# A helical minibinder against an oyster Toll-like receptor 1

The target, Toll-like receptor 1 from Ostreidae, or possibly one domain of it: MQYEPKENYQFDVFLSFSDEDYAWVVNILYNELTKQGIHVSFPDKDFVPGISKADELLRCIDDSRKVVFVITEEFLACGWESYVVQMTVTHAFNTHREGSLIILIKNNIALERMPKDLKYVWWAVQTVNLSDFQNNPDDLWHHVCTMIRSS

The starting binder, 65 residues long: NFYNENLSKEEKVRAVRAAFKVRGYIKERERLGIDPKETFEEFVEETKDKYSKDQFDFMREMLFN

Co-folded model of the target and the binder:
Amino acid sequence: MQYEPKENYQFDVFLSFSDEDYAWVVNILYNELTKQGIHVSFPDKDFVPGISKADELLRCIDDSRKVVFVITEEFLACGWESYVVQMTVTHAFNTHREGSLIILIKNNIALERMPKDLKYVWWAVQTVNLSDFQNNPDDLWHHVCTMIRSS
Amino acid sequence: NFYNENLSKEEKVRAVRAAFKVRGYIKERERLGIDPKETFEEFVEETKDKYSKDQFDFMREMLFN
């Protein structure tokens, strides 16, 4: 039996990031994506107060066509973000959306340091390292948007 | 990864889904005192007609390393 993919999403992308990266994510990444017409979800914008964070996370991921993990030292040190990775990767594979995972590496962090569930599925994820675009910031945003818009 | 070169993308996807499904079962049986590797080998025996040896090796790597 052929799996039929979900055709409509409320969001193009959900952003997963450490609270320590909030200023960069909201003031830079979110604004650049929104300028390009990308519909963006993240916890402080889209989680409904009074509902468990785990339930809201699952809802927002399911409503988003892609997920971006913003990988920083602070992200890797956060137990909640480790849980988010585990739940998101599991959901993506269980719903036949393994191609929806995008890894945005902000600080040139080695593969060996990635969360275990990402390491074992690294062959399926799309990646971008911001350090590769230090001299070409417009190229970075074009590349990121292309990854988000890809099927 | 050596096992990734021997499996197609579709075969790897199927193996990962199976590993995620059995991971919950392994944890539940471990709470009852049963060795996680023993539980996985029972799964292998029960599903040996559904997955290749290379797929089972890929699942072991994911689950136990």

The site is mostly helical. From helix 2 of the binder, Lys9, Lys12, Val13 and Val16 lie against the target's Trp123, while Val13, Val16, Arg17 and Phe20 gather around its Phe93. Arg23 reaches the target's Thr90 and Asp117. From helix 4, Phe58 meets Trp123 and Met62 meets Tyr120. Throughout, residues numbered up to 65 are the binder's, and higher numbers are the target's.

All structures and binding effects here, however plausible, are computed rather than measured. Each mutant is made from the working design, the best so far, and compared with it.

## Helix 2 and the face around Phe93

With Phe20 to Arg and Glu61 to Leu, the model reckons the mutant a weaker binder than the starting design. Phe20 covers Val89, Thr90 and Phe93, whereas Glu61 only grazes Tyr120. The mutant cannot be placed reliably, but a charge on that largely nonpolar patch is the likelier culprit.

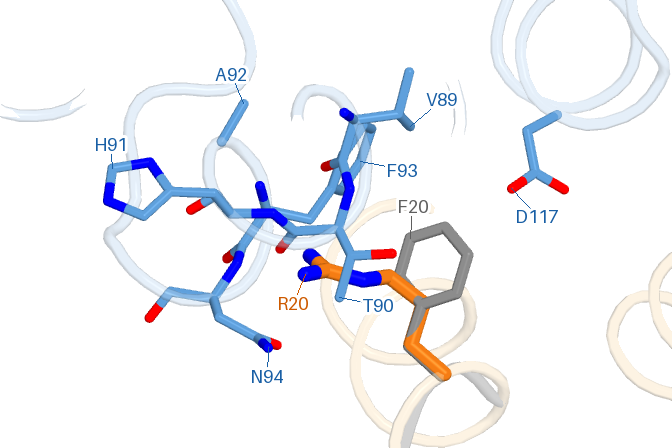
Phe20 to Arg, overlaid on the earlier pose near Val89, Thr90 and Phe93, with the old side chain gray, the new one orange and target residues blue. Dashes in these pictures mark polar contacts in a single prediction; the text follows the consensus of the predictions, so the two can differ.

Upon Arg23 to Tyr and Phe58 to Leu, modeling suggests a loss of affinity. No dependable pose emerges. Tyrosine cannot reproduce the arginine's salt bridge to Asp117, and leucine offers Trp123 less surface than phenylalanine, so either could be responsible.

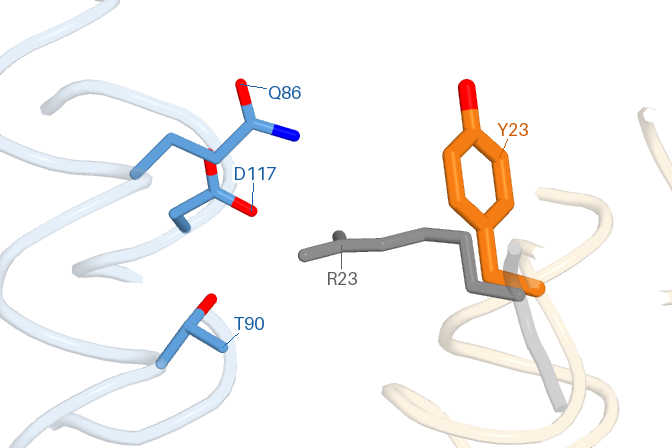
Arg23 to Tyr, with the target's Gln86, Thr90 and Asp117.

Val16 to Tyr with Arg17 to Leu also comes out with lower predicted affinity, and an uncertain pose. Val16 sits among Phe93, Val121 and Trp123, where a large ring may not fit. Arg17 hydrogen-bonds to His96 and the Phe93 backbone and pairs with Glu98, none of which a leucine side chain can do.

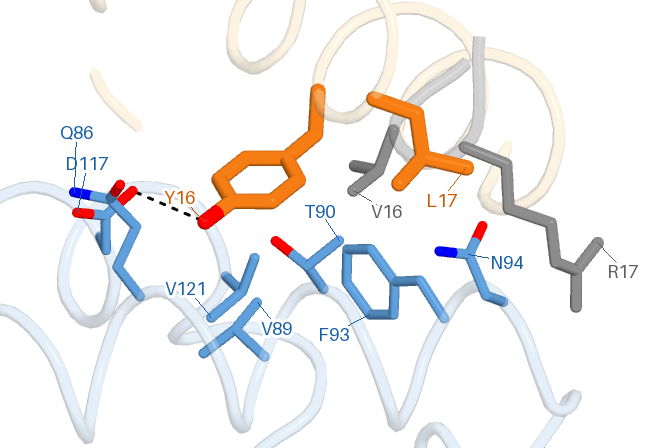
Val16 to Tyr and Arg17 to Leu, near the target's Phe93, Asn94 and Val121.

## The binder's N-terminus and the middle of helix 2

Make Phe2 to Tyr and Val13 to Ala, and recognition of the target is expected to improve. Phe2 has no lasting contact, but Tyr2 lies against Leu111, Lys119 and Tyr120 and hydrogen-bonds to Lys119, while its neighbor Tyr3 picks up Trp122 and Trp123. Ala13 keeps Phe93 but gives up Glu98 and Trp123, and Val16 also leaves Trp123. The new N-terminal contacts may explain the gain, though the substitutions are not separated. Both enter the working design.

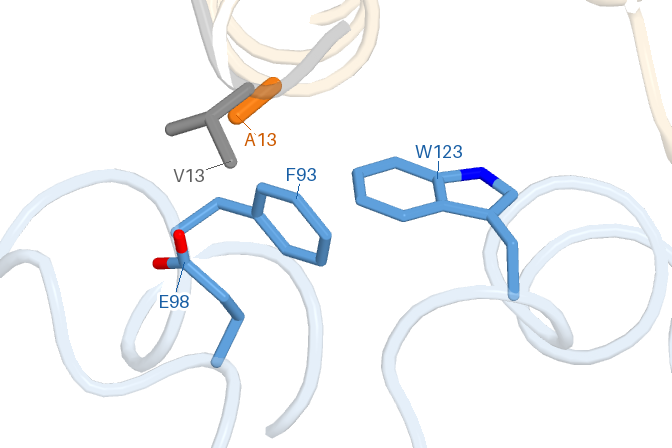
Val13 to Ala, with the target's Phe93, Glu98 and Trp123.

By the model's reckoning, Val16 to Pro with Arg23 to Lys makes a far weaker binder, without a credible pose. Proline probably distorts helix 2 just where it meets Phe93 and Val121. Lysine keeps the charge for Asp117 but has less reach.

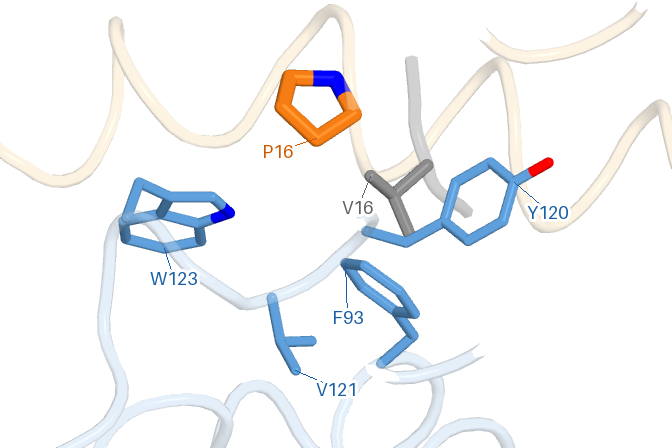
Val16 to Pro, with the target's Phe93, Val121 and Trp123.

Modeling suggests that Arg17 to Asn with Met62 to Leu costs a great deal of affinity. The binding mode is unresolved. Asparagine is probably too short to span the Phe93 backbone and Glu98, and it is uncharged. Branched leucine may also sit differently on Tyr120 than flexible methionine.

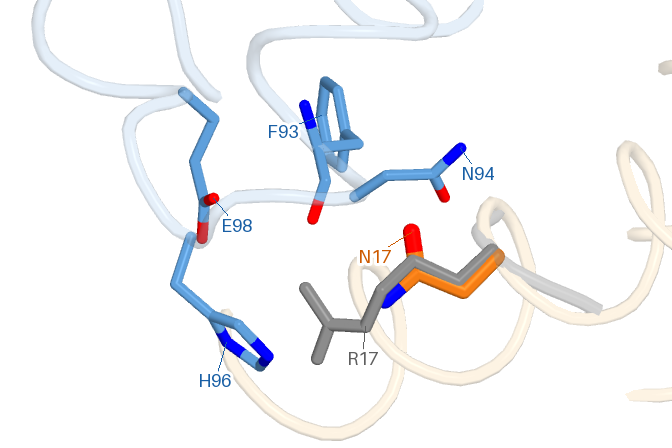
Arg17 to Asn, overlaid on the earlier pose beside Phe93, His96 and Glu98.

For Lys9 to Trp with Arg17 to Gln, the computed result is a large loss, again with no trustworthy pose. Glutamine is longer than asparagine but still lacks arginine's charge and reach. Tryptophan might crowd Trp123, where the slender Lys9 rests.

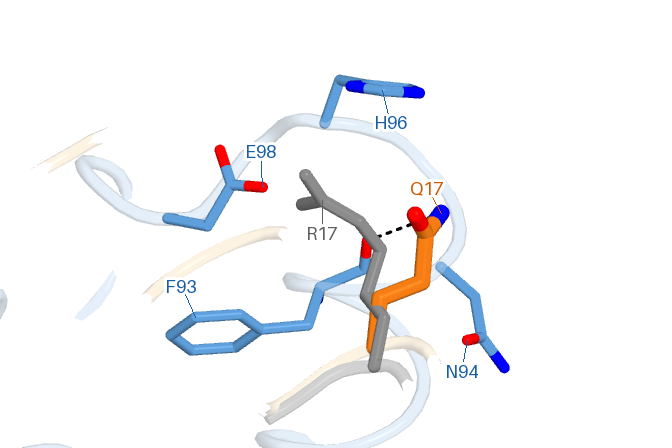
Arg17 to Gln, with the target's Phe93, His96 and Glu98.

## The Trp123 edge and the residues beside it

With Lys9 to Arg and Ala19 to Val, recognition should improve, according to the model. Arg9 still lies on Trp123 and adds a hydrogen bond to its backbone, a natural use of the guanidinium group. Elsewhere, Arg23 gains Gln86 and Glu61 settles against Tyr120. Position 19 makes no persistent target contact either way, so Arg9 is the more obvious explanation, although valine could act through the fold. Both are carried forward.

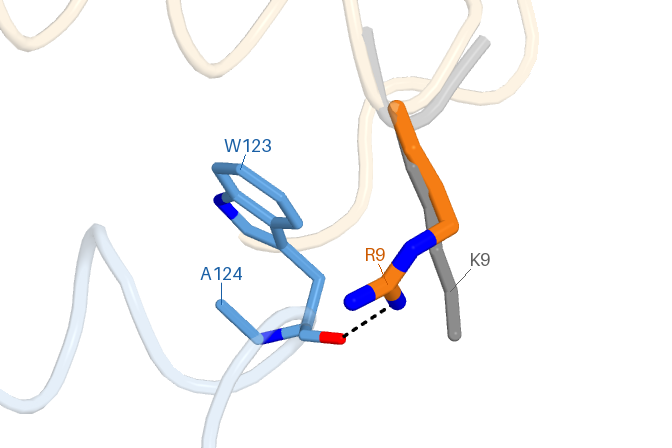
Lys9 to Arg, with the target's Trp123 and Ala124.

The model judges Ala13 to Arg with Val16 to Phe a much weaker binder, and cannot place it convincingly. Both substitutions put long or bulky side chains where small ones meet Phe93, which may hold the helix off the surface.

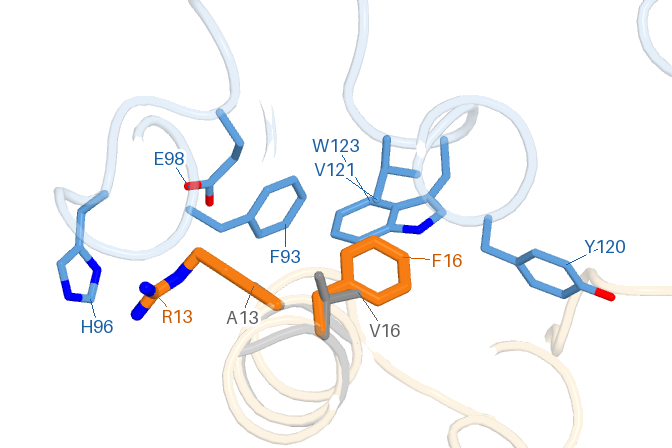
Ala13 to Arg and Val16 to Phe, overlaid on the earlier pose near Phe93, Val121 and Trp123.

Upon Val16 to Phe and Asn65 to Lys, predicted affinity falls steeply, and the pose is again in doubt. Asn65 only brushes Lys116 and Tyr120, though a lysine there could be repelled by Lys116. The recurrence of Phe16 points toward crowding against Phe93 and Val121.

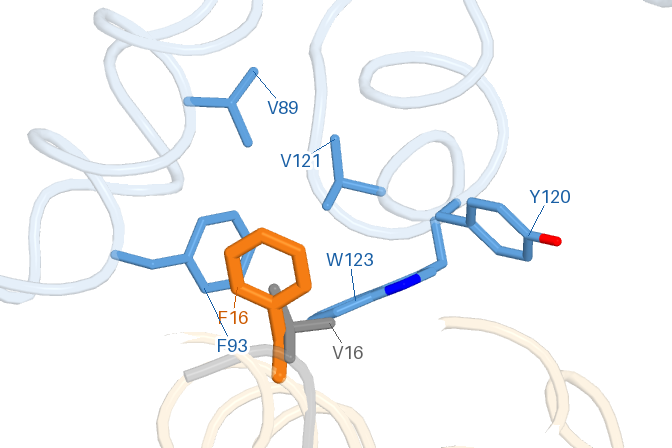
Val16 to Phe, with the target's Phe93, Val121 and Trp123.

Lys12 to Arg with Phe20 to Lys gives a large computed loss and no settled pose. The change against Trp123 is conservative, whereas position 20 again trades a ring for a positive charge over Val89, Thr90 and Phe93. That seems the more damaging exchange.

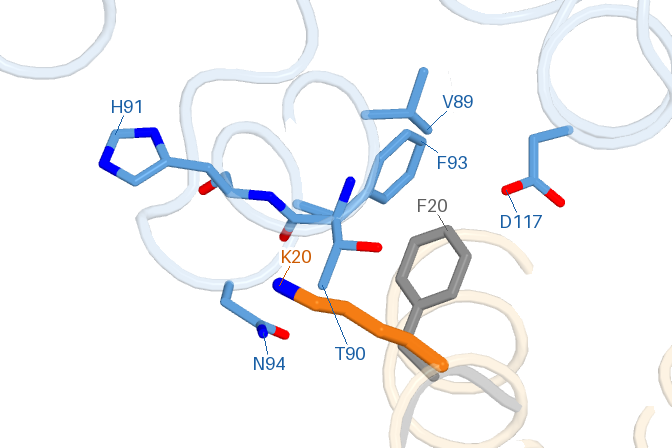
Phe20 to Lys, overlaid on the earlier pose beside Val89, Thr90 and Phe93.

Return Arg9 to Lys and change Val16 to Ile, and recognition is expected to deteriorate sharply. Lys9 stays on Trp123 but loses the backbone hydrogen bond. Ile16 keeps Phe93 and Val121 and adds Trp123, while Phe58 gains Tyr120. The added packing evidently does not compensate, and the contacts hardly account for so large a drop.

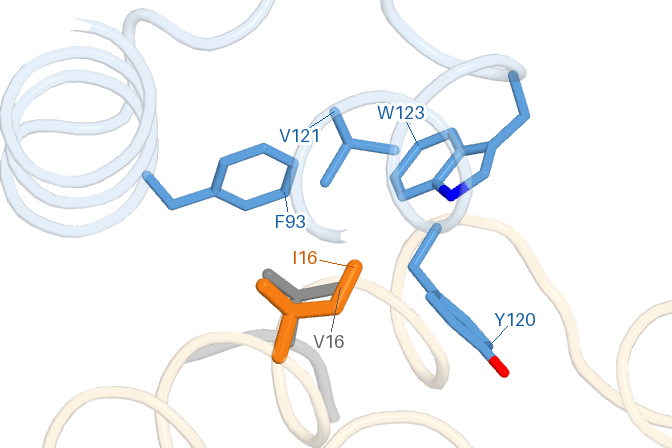
Val16 to Ile, with the target's Phe93, Val121 and Trp123.

## Arg23, helix 4 and the Asp117 side

Ala13 to Leu with Arg23 to Ile is, by the model's reckoning, a far weaker binder. Leu13 reaches Glu98 and Trp123 as well as Phe93, but Ile23 abandons Gln86, the Thr90 hydrogen bond and the Asp117 salt bridge. Glu61's packing on Tyr120 and Met62's backbone bond to Lys116 also go, suggesting that Arg23 helps seat this whole side.

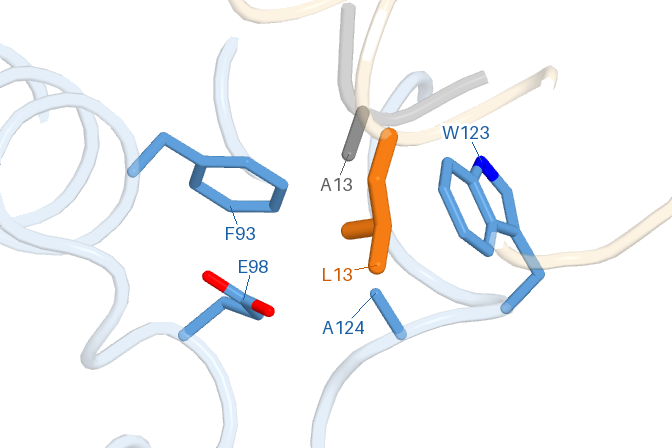
Ala13 to Leu, with the target's Phe93, Glu98 and Trp123.

Modeling suggests that affinity declines upon Arg23 to Lys and Phe64 to Leu. Lys23 preserves the salt bridge but loses Gln86 and Thr90, and the same Glu61 and Met62 contacts disappear. Leu64 gives up only a marginal touch on Lys116. Charge alone therefore seems insufficient at position 23.

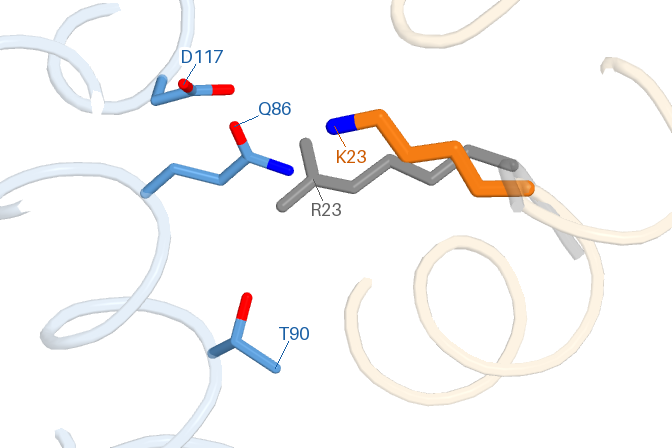
Arg23 to Lys, with the target's Gln86, Thr90 and Asp117.

Glu61 to Asp with Met62 to Tyr brings a computed gain in affinity. The shorter Asp61 retains its packing and backbone hydrogen bond with Tyr120 and adds a further hydrogen bond to it. Tyr62 keeps the backbone bond to Lys116, lies against both Lys116 and Tyr120, and hydrogen-bonds to Asp117. A ring tipped with a hydroxyl plausibly suits this mixed aromatic and charged surface. Arg23 lets go of Gln86. Both substitutions join the working design, with their shares of the gain unknown.

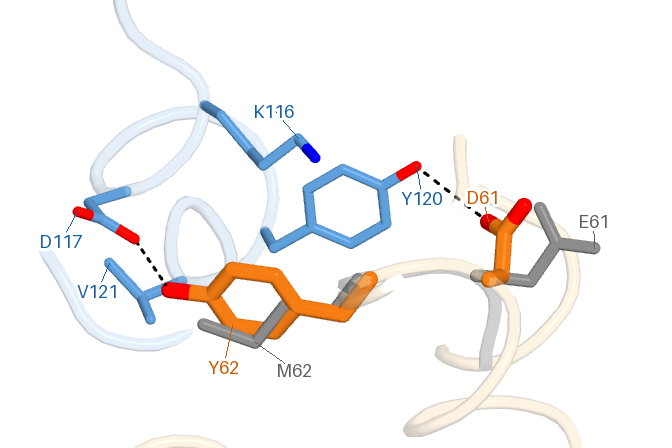
Glu61 to Asp and Met62 to Tyr, with the target's Lys116, Asp117 and Tyr120.

## Along the Phe93 face

With Ala13 to Val and Gly24 to Glu, recognition is predicted to continue about unaltered. Val13 recovers Glu98 and Trp123, Arg17 regains its hydrogen bond to His96, and position 24 stays clear of the target. Alanine and valine both appear acceptable at 13, which hints that the earlier gain owes more to Tyr2. The working design stays as it is.

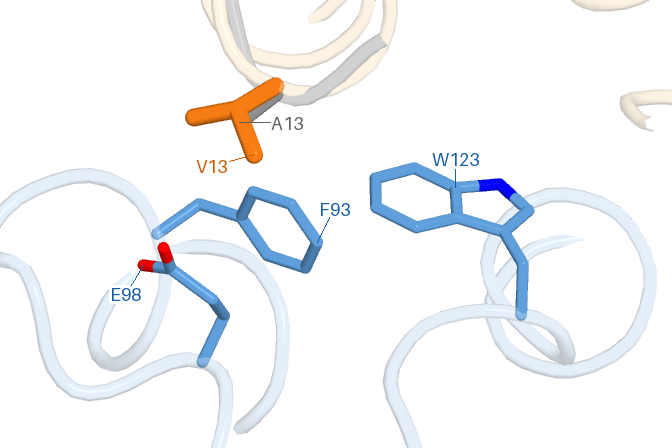
Ala13 to Val, with the target's Phe93, Glu98 and Trp123.

The model makes Phe20 to Val with Tyr62 to Gln a much weaker binder. Val20 reaches only Thr90, leaving Val89 and Phe93. Gln62 keeps Tyr120 but loses Lys116 and Asp117, and Asp61 loses its packing and added hydrogen bond with Tyr120. Arg17 picks up His96, apparently small recompense for removing rings from both patches.

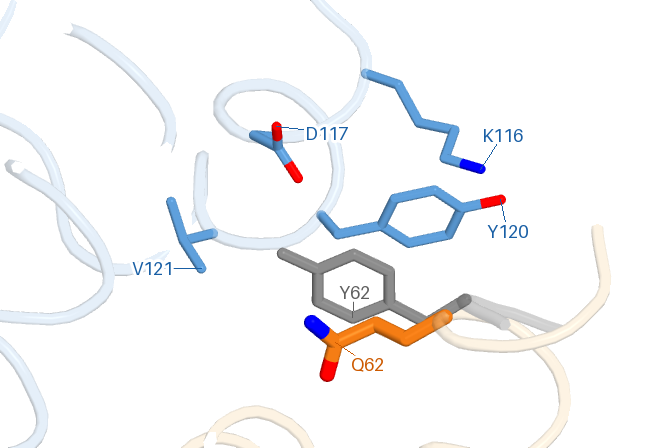
Tyr62 to Gln, with the target's Lys116, Asp117 and Tyr120.

Upon Asn1 to Thr and Phe20 to His, modeling suggests that the binder roughly retains its affinity. His20 covers Val89, Thr90 and Phe93 as phenylalanine does, so a flat ring may be what matters here. Thr1 skims Tyr120, and Tyr2 recovers contacts with Leu111, Lys119 and Tyr120 that have lapsed in the working design. Neither substitution is kept.

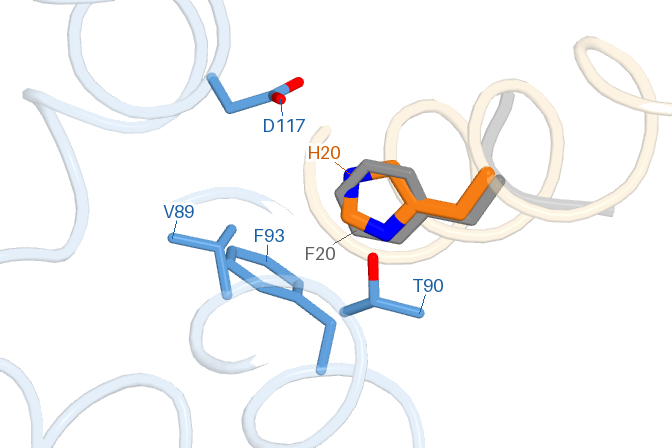
Phe20 to His, with the target's Val89, Thr90 and Phe93.

Val16 to Ala with Arg17 to Leu gives a large predicted loss, and the pose is unreliable. Alanine probably underfills the space against Phe93 and Val121, while leucine cannot supply Arg17's hydrogen bond to the Phe93 backbone.

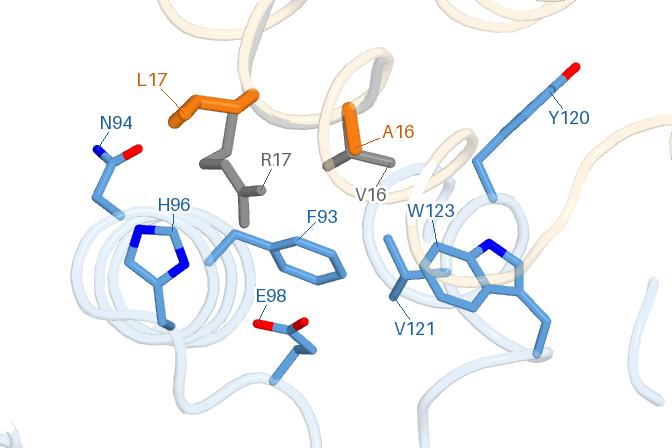
Val16 to Ala and Arg17 to Leu, overlaid on the earlier pose near Phe93, Glu98 and Val121.

## The interface as a whole

The best design combines Phe2 to Tyr, Lys9 to Arg, Val13 to Ala, Ala19 to Val, Glu61 to Asp and Met62 to Tyr. It is predicted to bind far better than the start, and its interface is modeled with confidence.

Its sequence: NYYNENLSREEKARAVRAVFKVRGYIKERERLGIDPKETFEEFVEETKDKYSKDQFDFMRDYLFN

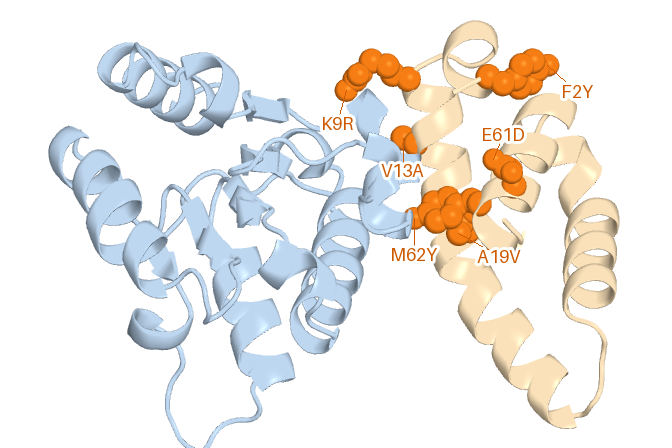
The final complex, with the target pale blue, the binder pale orange and side chains that differ from the start as orange spheres.

The predictions favor a helix fitted closely around the target's Phe93, with a small side chain at 13 (alanine or valine), valine at 16 and an aromatic ring at 20 (phenylalanine or histidine). Long, charged side chains flank this core: Arg9 and Lys12 on Trp123, Arg17 bonded to the Phe93 backbone, and Arg23 paired with Asp117. On helix 4, Asp61 and Tyr62 are favored for combining packing with hydrogen bonds across Lys116, Asp117 and Tyr120. Tyr2 may help, but its contacts come and go and are not part of the final interface.

The predictions argue against resizing Val16 or putting proline there, placing bulk at 13, putting lysine, arginine or valine at 20, and replacing the arginines at 9, 17 and 23. Because every mutant carries paired substitutions, these preferences remain inferences, firmest where several mutants agree.